The target is a transposase IS200-like domain-containing protein.

Target sequence: MSQSLSKLYTHIVFHTKNNQDLIKADVENELYAYLGGILKLNNCVPIKINGVEDHVHILCIMSKNIALADLLEELKRNSSRWIKTKGVNYKTFVWQGGYGGFSVSESIVKIVKRYIENQKEHHKTETFKEEYIRFLKEYDIDYDENYLWT

Starting minibinder sequence: NEEEEKRKQKLIREYHAVKAVYDKELAKLKAQLQKVKDAAEKRGGFTEEEEKEENELERKIGEIDQAMVEAFDDVMRQIQ

Predicted complex (target, then binder):
């Protein structure tokens, strides 16, 4: 019997158009479940999905057979289609173009999972924009402030 | 187990095959809709015929979007 040898842990972050508070309590848990389903249908393994009103965090094991950009397109397109069926308040739902994707080593995966579990607490004192810039700096990713939030 | 995984992968492949058909039809309908919108923009307004065509195209797009949500729900029920 062969074992799975792929461990491409990935921390994915993306947010609503213009950081609007579009993800409300009545849909958020279903949205997370729906995103998990999209991951499974693309041969990724969801580990933890959580967020607040303006963004989501995903920790998953990526399939070696899908490009990150293609997975993000699937996550955004299919979840947007689904959430627009949830009521008149969601007919104008839009994700922002762009995303963050960050590698996660096996040694810190439990720490990242706990961080994602505690999103509501983290964002009592930190905005999404502050959080995202901190991740970009931690990963030494160059960015242009003029295009980061558009 | 290995047999269960093969069944799941077959269902996932079938789902993606169905989705590809719907995505192709959506692309055609959205292109047609954009042509109507572009013509109306150049003229500065929609004709009555263009409004009717826009409404019909939007209805067809909505039907396909709903079918795609249902296909997703169906495959997820089968692979759980």
């Amino acid at each position: 019997m062969s074992q799975s040898l792929s461990k491409l842990y990935t921390h994915i972050v993306f947010h609503t158009k213009n950081n609007q508070d579009l993800i409300k309590a009545d849909v958020e848990n279903e949205l997370y479940a729906y995103l998990g389903g999209i991951l499974k249908l693309n041969n990724c393994v969801p580990i933890k999905i959580n967020g607040v009103e303006d963004h989501v965090h995903i920790l998953c094991i990526m399939s070696k057979n899908i490009a990150l950009a293609d997975l993000l397109e699937e996550l955004k397109r299919n979840s947007s289609r689904w959430i627009k069926t949830k009521g008149v308040n969601y007919k104008t739902f839009v994700w922002q173009g762009g995303y963050g994707g960050f590698s996660v080593s096996e040694s810190i995966v439990k720490i990242v999972k706990r961080y994602i579990e505690n999103q509501k607490e983290h964002h009592k004192t930190e905005t999404f924009k502050e959080e995202y810039i901190r991740f970009l700096k931690e990963y030494d990713i160059d960015y242009d402030e003029n295009y980061l939030w558009t | 187990n290995e047999e269960e995984e093969k069944r799941k992968q077959k269902l996932i492949r079938e789902y993606h095959a169905v989705k590809a058909v719907y995505d192709k039809e959506l692309a055609k309908l959205k292109a047609q809709l954009q042509k109507v919108k572009d013509a109306a923009e150049k003229r500065g307004g929609f004709t009555e015929e263009e409004e009717k065509e826009e409404n019909e195209l939007e209805r067809k797009i909505g039907e396909i979007d709903q079918a795609m949500v249902e296909a997703f729900d169906d495959v997820m029920r089968q692979i759980q």

All structures and binding outcomes here come from computational prediction, and none has been measured.

## Round 1

Q: How does I12P/D65S rate as a change to the starting binder?

A: Very harmful, most likely. In the starting design, our first baseline, I12 rests against target L41 and D65 forms a salt bridge with target R81. The mutant cannot be placed reliably on the target. Proline probably disrupts the binder's first helix, and serine gives up the charge, but their effects cannot be separated.

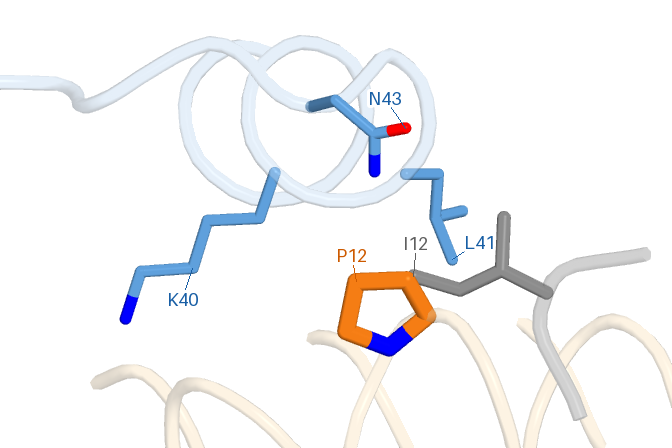
I12P beside target K40, L41 and N43, with the old side chain gray, the new one orange and target residues blue. In every panel, a dashed line is a polar contact in that particular model; some don't hold up in repeat predictions, and the text doesn't count them.

## Round 2

Q: Could D23A/L26K/F72N/M76V cost the binder some of its grip?

A: Yes, the predicted grip loosens. D23A removes a salt bridge to target R77, while L26K brings a positive charge near that arginine. On the binder's second helix, F72 covers target Y34, G37, I38 and L41; asparagine instead hydrogen-bonds to Y34 and touches L41 and N78. The binder shifts and its V76 adds contact with target Y34 and I38, apparently too little compensation.

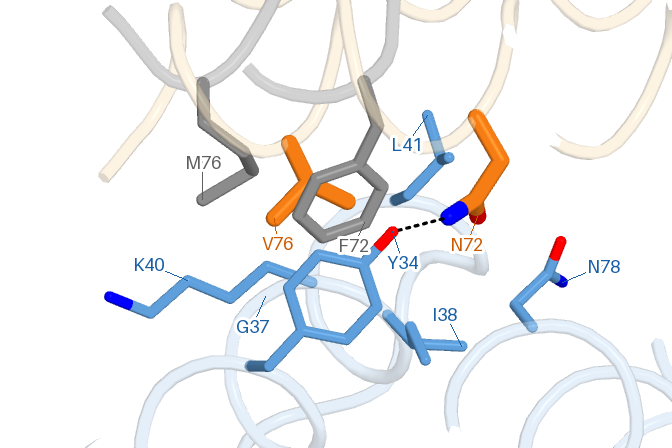
F72N and M76V with target Y34, G37, I38, K40, L41 and N78.

## Round 3

Q: Is H16S/V69L expected to improve, impair or maintain binding?

A: It likely impairs binding. Binder H16 hydrogen-bonds to the backbone of target L41, and binder V69 lies against target R81 and W82. Serine may be too short for that bond, or leucine too bulky, but no dependable complex emerges to settle it.

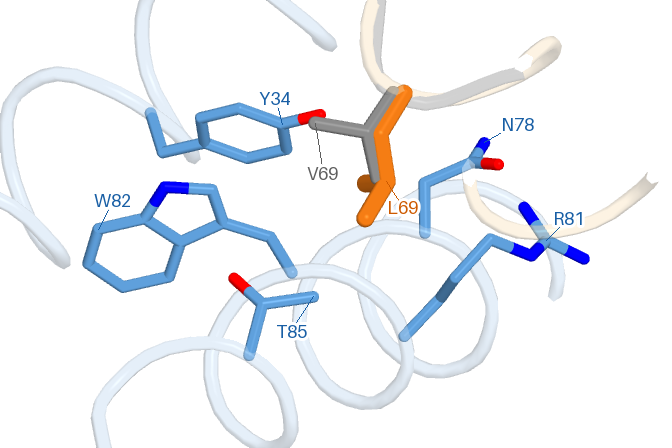
V69L, overlaid on the baseline pose, with target Y34, N78, R81, W82 and T85.

## Round 4

Q: Is the interaction likely to be reinforced by D23E/F72Y/M76H/I79K?

A: No, it is likely undermined severely, and the binder's placement becomes uncertain. D23E keeps its charge, but the other mutations add polarity where binder F72, M76 and, marginally, I79 meet target L41. That may suit the nonpolar patch poorly.

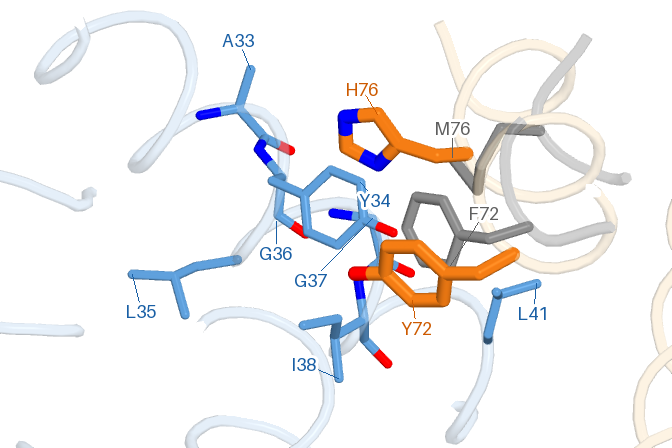
F72Y and M76H, overlaid on the baseline pose, with target A33 through I38 and L41.

## Round 5

Q: What happens to binding if Q66N/V69A is introduced?

A: Predicted binding stays about the same, and the baseline stands. Binder position 66 loses a faint touch on target T85, and A69 keeps target R81 but no longer reaches W82. Among other changes, binder D73 takes over from D65 in a salt bridge to target R81, so gains may offset losses.

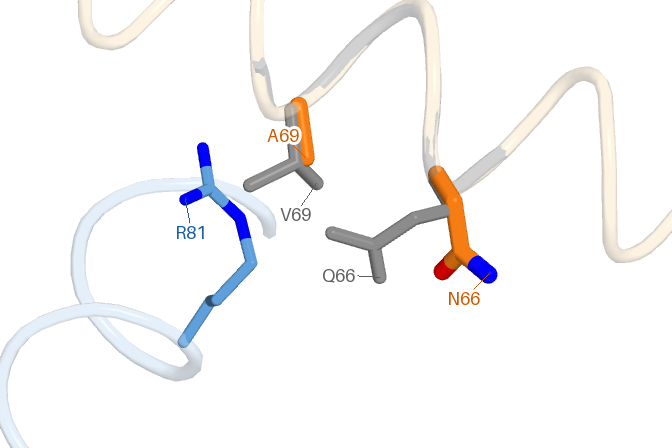
V69A and Q66N with target R81, the old binder overlaid on the new pose.

## Round 6

Q: Does K19L improve binding to the target?

A: Yes, predicted binding improves greatly, and K19L enters the baseline. On the binder's first helix, K19 forms a salt bridge with target E74 but also sits near the positive R77. Leucine only grazes target E74, R77 and N78. With so little new contact, the gain plausibly comes from relieving repulsion and avoiding a partly buried charge. A salt bridge can cost more than it returns.

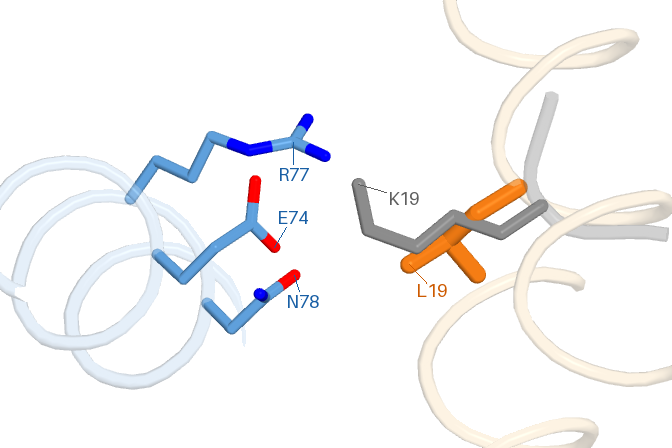
K19L with target E74, R77 and N78.

## Round 7

Q: How does A27D/D65H/E70A/F72H rate as a modification?

A: Beneficial, most likely, and all four mutations join the baseline. Binder H65 still leans on target R81, without the salt bridge, while binder D23 now pairs with that arginine. H72 keeps a ring on target Y34, G37, I38 and L41. Binder L26 gains contact with target R81 as V69 loses it, and binder Q66 settles against target T85. Binder positions 27 and 70 make no lasting contact, and no single mutation can take the credit.

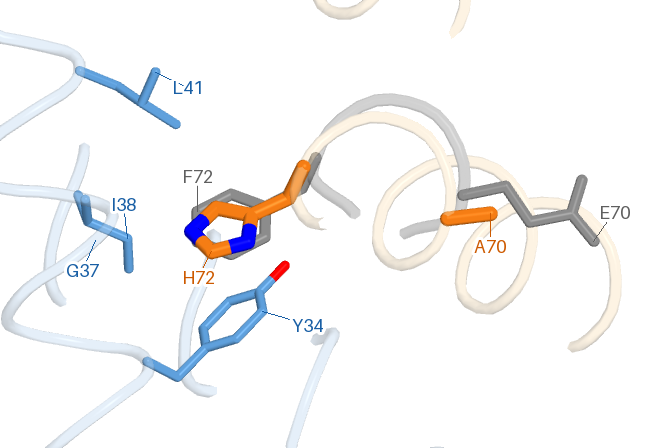
F72H and E70A with target Y34, G37, I38 and L41.

## Round 8

Q: Could Y15F weaken the binder's hold on the target?

A: Yes, the modelled hold weakens sharply. Either ring at this first-helix position sits against target L41, and only a hydroxyl is removed. The contacts do not explain the loss.

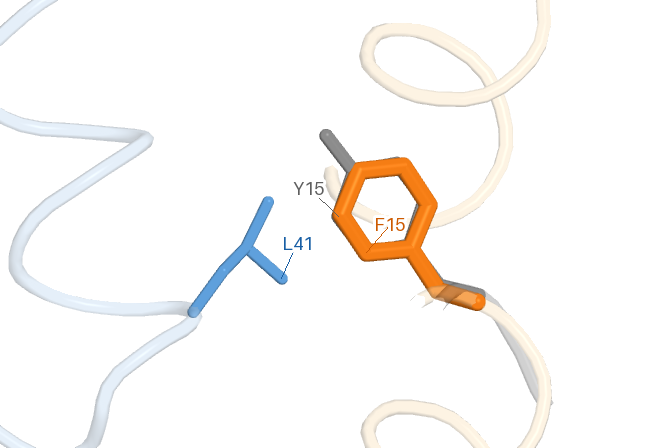
Y15F with target L41.

## Round 9

Q: Would I12K improve, impair or maintain binding?

A: It likely impairs binding badly. Binder I12 offers target L41 a nonpolar surface, and with lysine there the prediction finds no trustworthy arrangement. A long, charged side chain is presumably a poor partner for leucine. Unlike round 1, this isolates position 12.

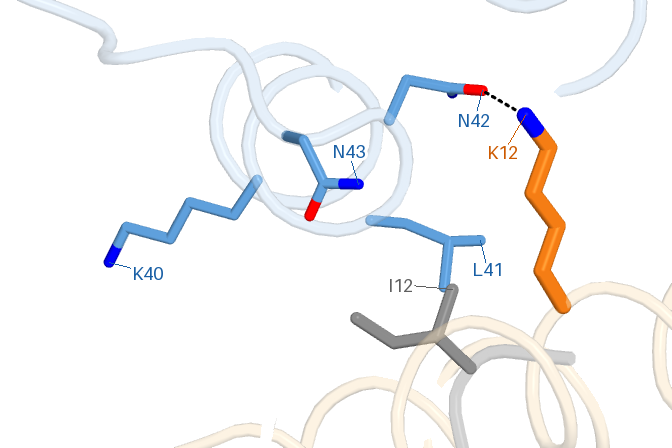
I12K with target K40, L41, N42 and N43.

## Round 10

Q: Is V75L likely to reinforce the interaction?

A: No, it likely undermines it heavily. Both valine and leucine reach target L41 from the binder's second helix, so the contacts give no clear cause. The larger, differently branched leucine may crowd a snug site.

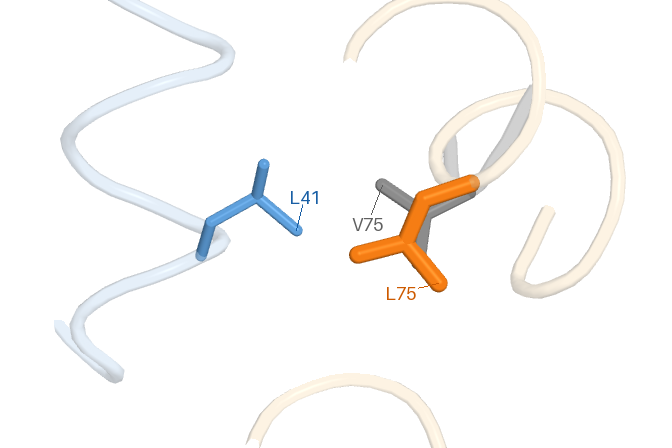
V75L with target L41.

## Round 11

Q: What becomes of binding with I12N/M76F?

A: Computed binding decreases steeply, leaving no reliable complex. Binder I12 and M76 both contact target L41, and the methionine also lies along target G37 and K40. Losing the isoleucine fits the earlier results at position 12, though a rigid ring in place of flexible methionine may also hurt.

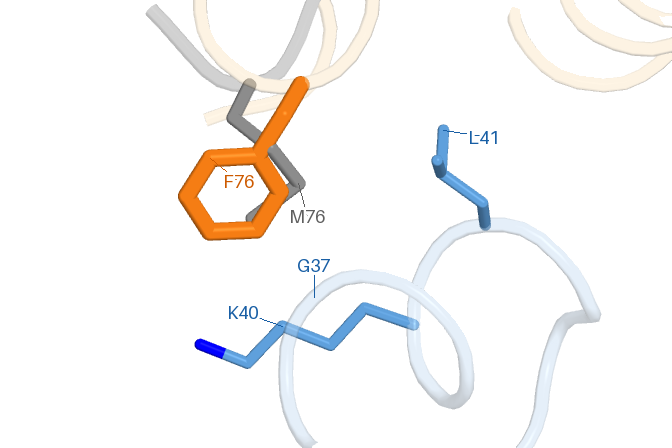
M76F with target G37, K40 and L41.

## Round 12

Q: Does L19Y/L26M/Q66R/M76Q improve binding?

A: No, predicted binding is far worse, and the new contacts are uncertain. In the baseline, L19 skims target N78, L26 meets target R81 and Q66 meets target T85. Tyrosine adds bulk, arginine adds positive charge near a basic surface, and M76Q brings a polar group to target L41. Any of these could contribute.

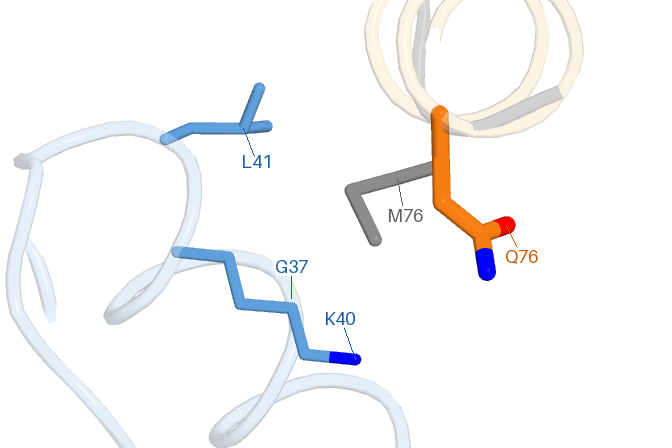
M76Q, overlaid on the baseline pose, with target G37, K40 and L41.

## Round 13

Q: How should M68Q be rated for its effect on binding?

A: Very harmful, most likely. Like methionine, glutamine lies against target R81, and it even adds a hydrogen bond there. However, binder D23 loses its salt bridge to target R77, and binder L26 loses contact with target R81. Methionine's nonpolar bulk may support the surrounding contacts in a way the new bond cannot.

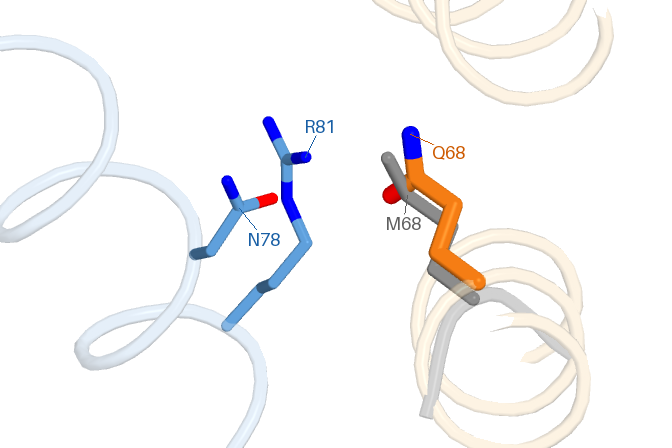
M68Q with target N78 and R81.

## Round 14

Q: Could V69E cost the binder some grip?

A: Yes, the grip is predicted to loosen greatly. Glutamate touches target W82 just as valine does, so no lost contact accounts for this. One possibility is the cost of shielding a charge from water beside the tryptophan without gaining a salt bridge.

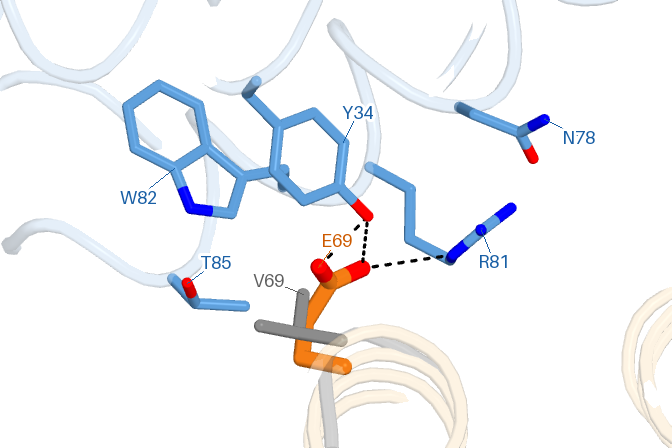
V69E with target Y34, N78, R81, W82 and T85.

## Round 15

Q: Is H65Y/Q66E/M68V/M76V expected to improve, impair or maintain binding?

A: It likely impairs binding severely, with no convincing bound position. Binder H65 and M68 normally contact target R81, Q66 contacts target T85, and M76 spans target G37, K40 and L41. Shortening both methionines may leave gaps at both patches, though the other mutations cannot be cleared.

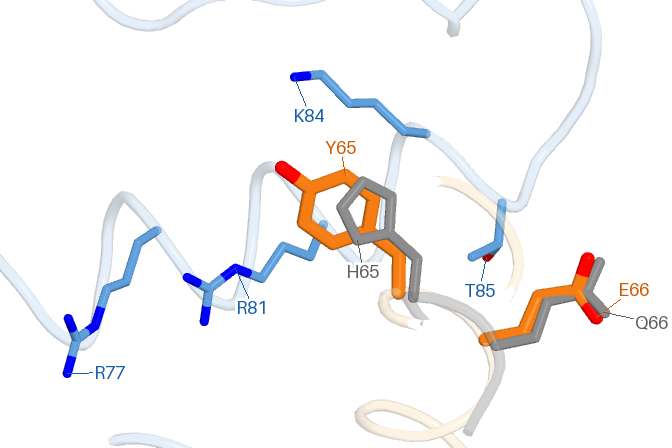
H65Y and Q66E, overlaid on the baseline pose, with target R77, R81, K84 and T85.

## Round 16

Q: Is the interaction likely to be reinforced by L26N/Q66G/V69A/Q80G?

A: No, it is likely much undermined, and the complex cannot be modelled with confidence. Binder L26, Q66 and V69 meet target R81, T85 and W82 respectively, while the binder's terminal Q80 has no stable partner. V69A is tolerated in round 5, on an earlier baseline, so the cause may be trimming several contacts at once or loosening the second helix with glycine.

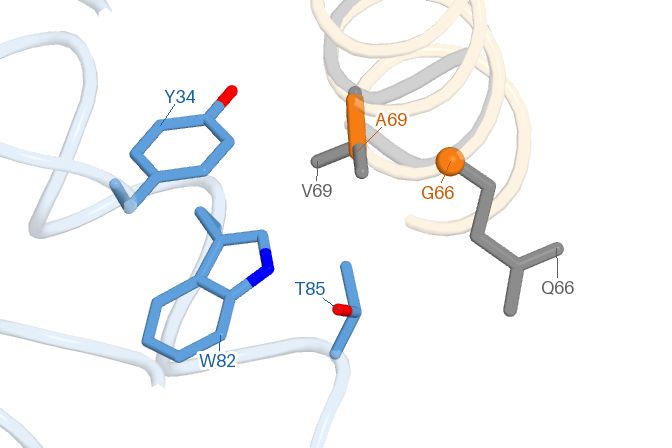
V69A and Q66G with target Y34, W82 and T85.

## Round 17

Q: What happens to binding when V69F is introduced?

A: Predicted binding drops sharply. Binder V69 fits against target W82, whereas the mutant has no credible docking position. Phenylalanine is probably too large for the space, which would also fit the setback involving leucine in round 3.

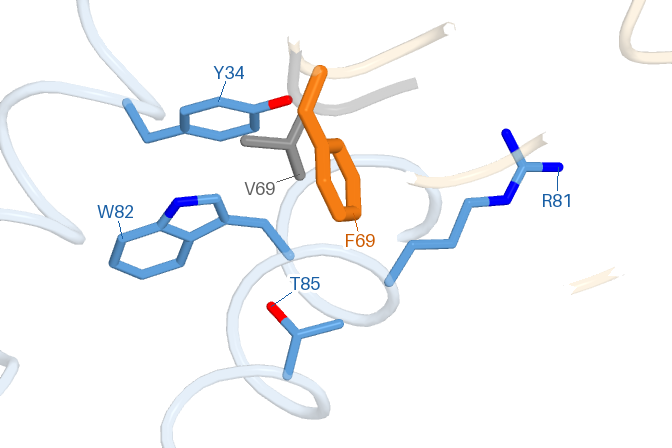
V69F with target Y34, R81, W82 and T85.

## Round 18

Q: Does L26E/Q66E improve binding to the target?

A: Yes, predicted binding improves, and both mutations enter the baseline. Where binder L26 simply rests on target R81, E26 forms a salt bridge with it. Binder E66 keeps the contact that glutamine makes with target T85. The new bridge is an attractive explanation, but both mutations add negative charge near a basic surface, and neither is tested alone.

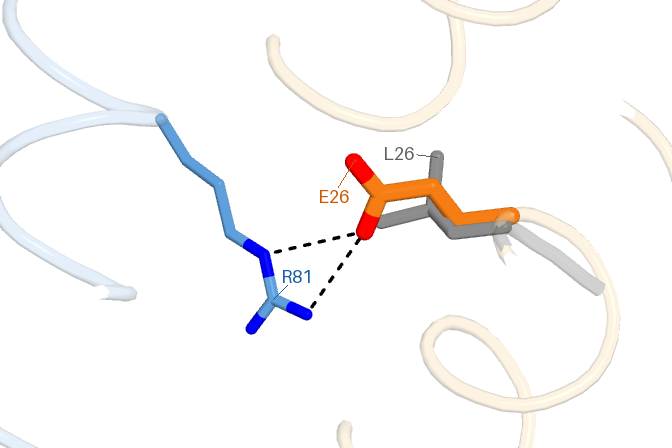
L26E with target R81.

## Round 19

Q: How does D23E/H72Q/D73E/V75Y rate as a modification?

A: Very harmful, most likely. Binder E23 keeps the bridges to target R77 and R81 but approaches the target's negative E74. H72Q trades contact with target G37 and L41 for hydrogen bonds to Y34 and N78. Binder Y75 only brushes target L41, where valine sits firmly, and binder position 73 remains peripheral. Repulsion and altered packing around target L41 may outweigh the gains, which include binder I79 reaching that leucine.

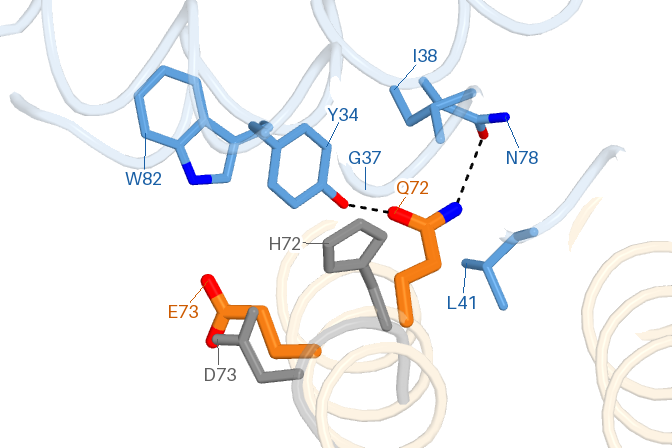
H72Q and D73E with target Y34, G37, I38, L41, N78 and W82.

## What the target wants

The best design comes from round 18. It carries K19L/L26E/A27D/D65H/Q66E/E70A/F72H and is predicted to bind far better than the start, with a confidently modelled interface.

Final sequence: NEEEEKRKQKLIREYHAVLAVYDKEEDKLKAQLQKVKDAAEKRGGFTEEEEKEENELERKIGEIHEAMVAAHDDVMRQIQ

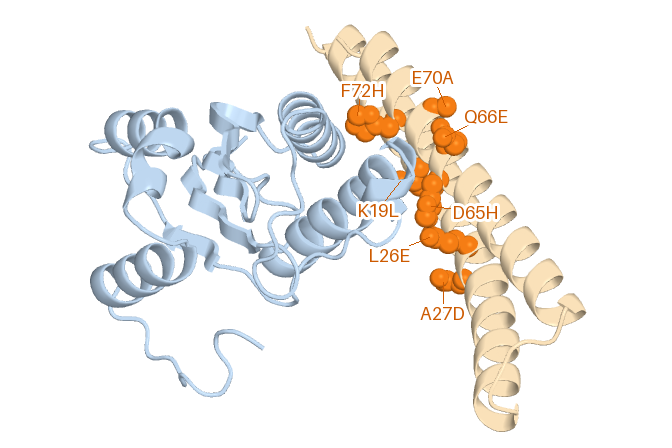
The final complex, with the target pale blue, the binder pale orange and side chains that differ from the start as orange spheres.

The predictions favor a binder that serves two patches. The first centers on target L41, which is surrounded by binder I12, Y15, H72, V75 and M76. Binder H16 hydrogen-bonds to that leucine's backbone, and binder Q9 to target N43. This patch appears to want closely fitted, mostly nonpolar side chains: isoleucine at 12, tyrosine at 15 and valine at 75, where even Y15F and V75L fare badly. A histidine or phenylalanine ring at 72 and methionine at 76 also look suitable, though that evidence comes from combined mutations.

The second patch surrounds target R77 and R81. Here the predictions favor acidic binder residues at 23 and 26, leucine over lysine at 19, and methionine at 68, accompanied by H65 against target R81 and E66 against target T85. Binder position 69, beside target W82, does best small and nonpolar.

The predictions argue against positive charge near the target's arginines, proline or polar residues at binder position 12, bulk or negative charge at 69, and giving up well-fitted packing for a new hydrogen bond.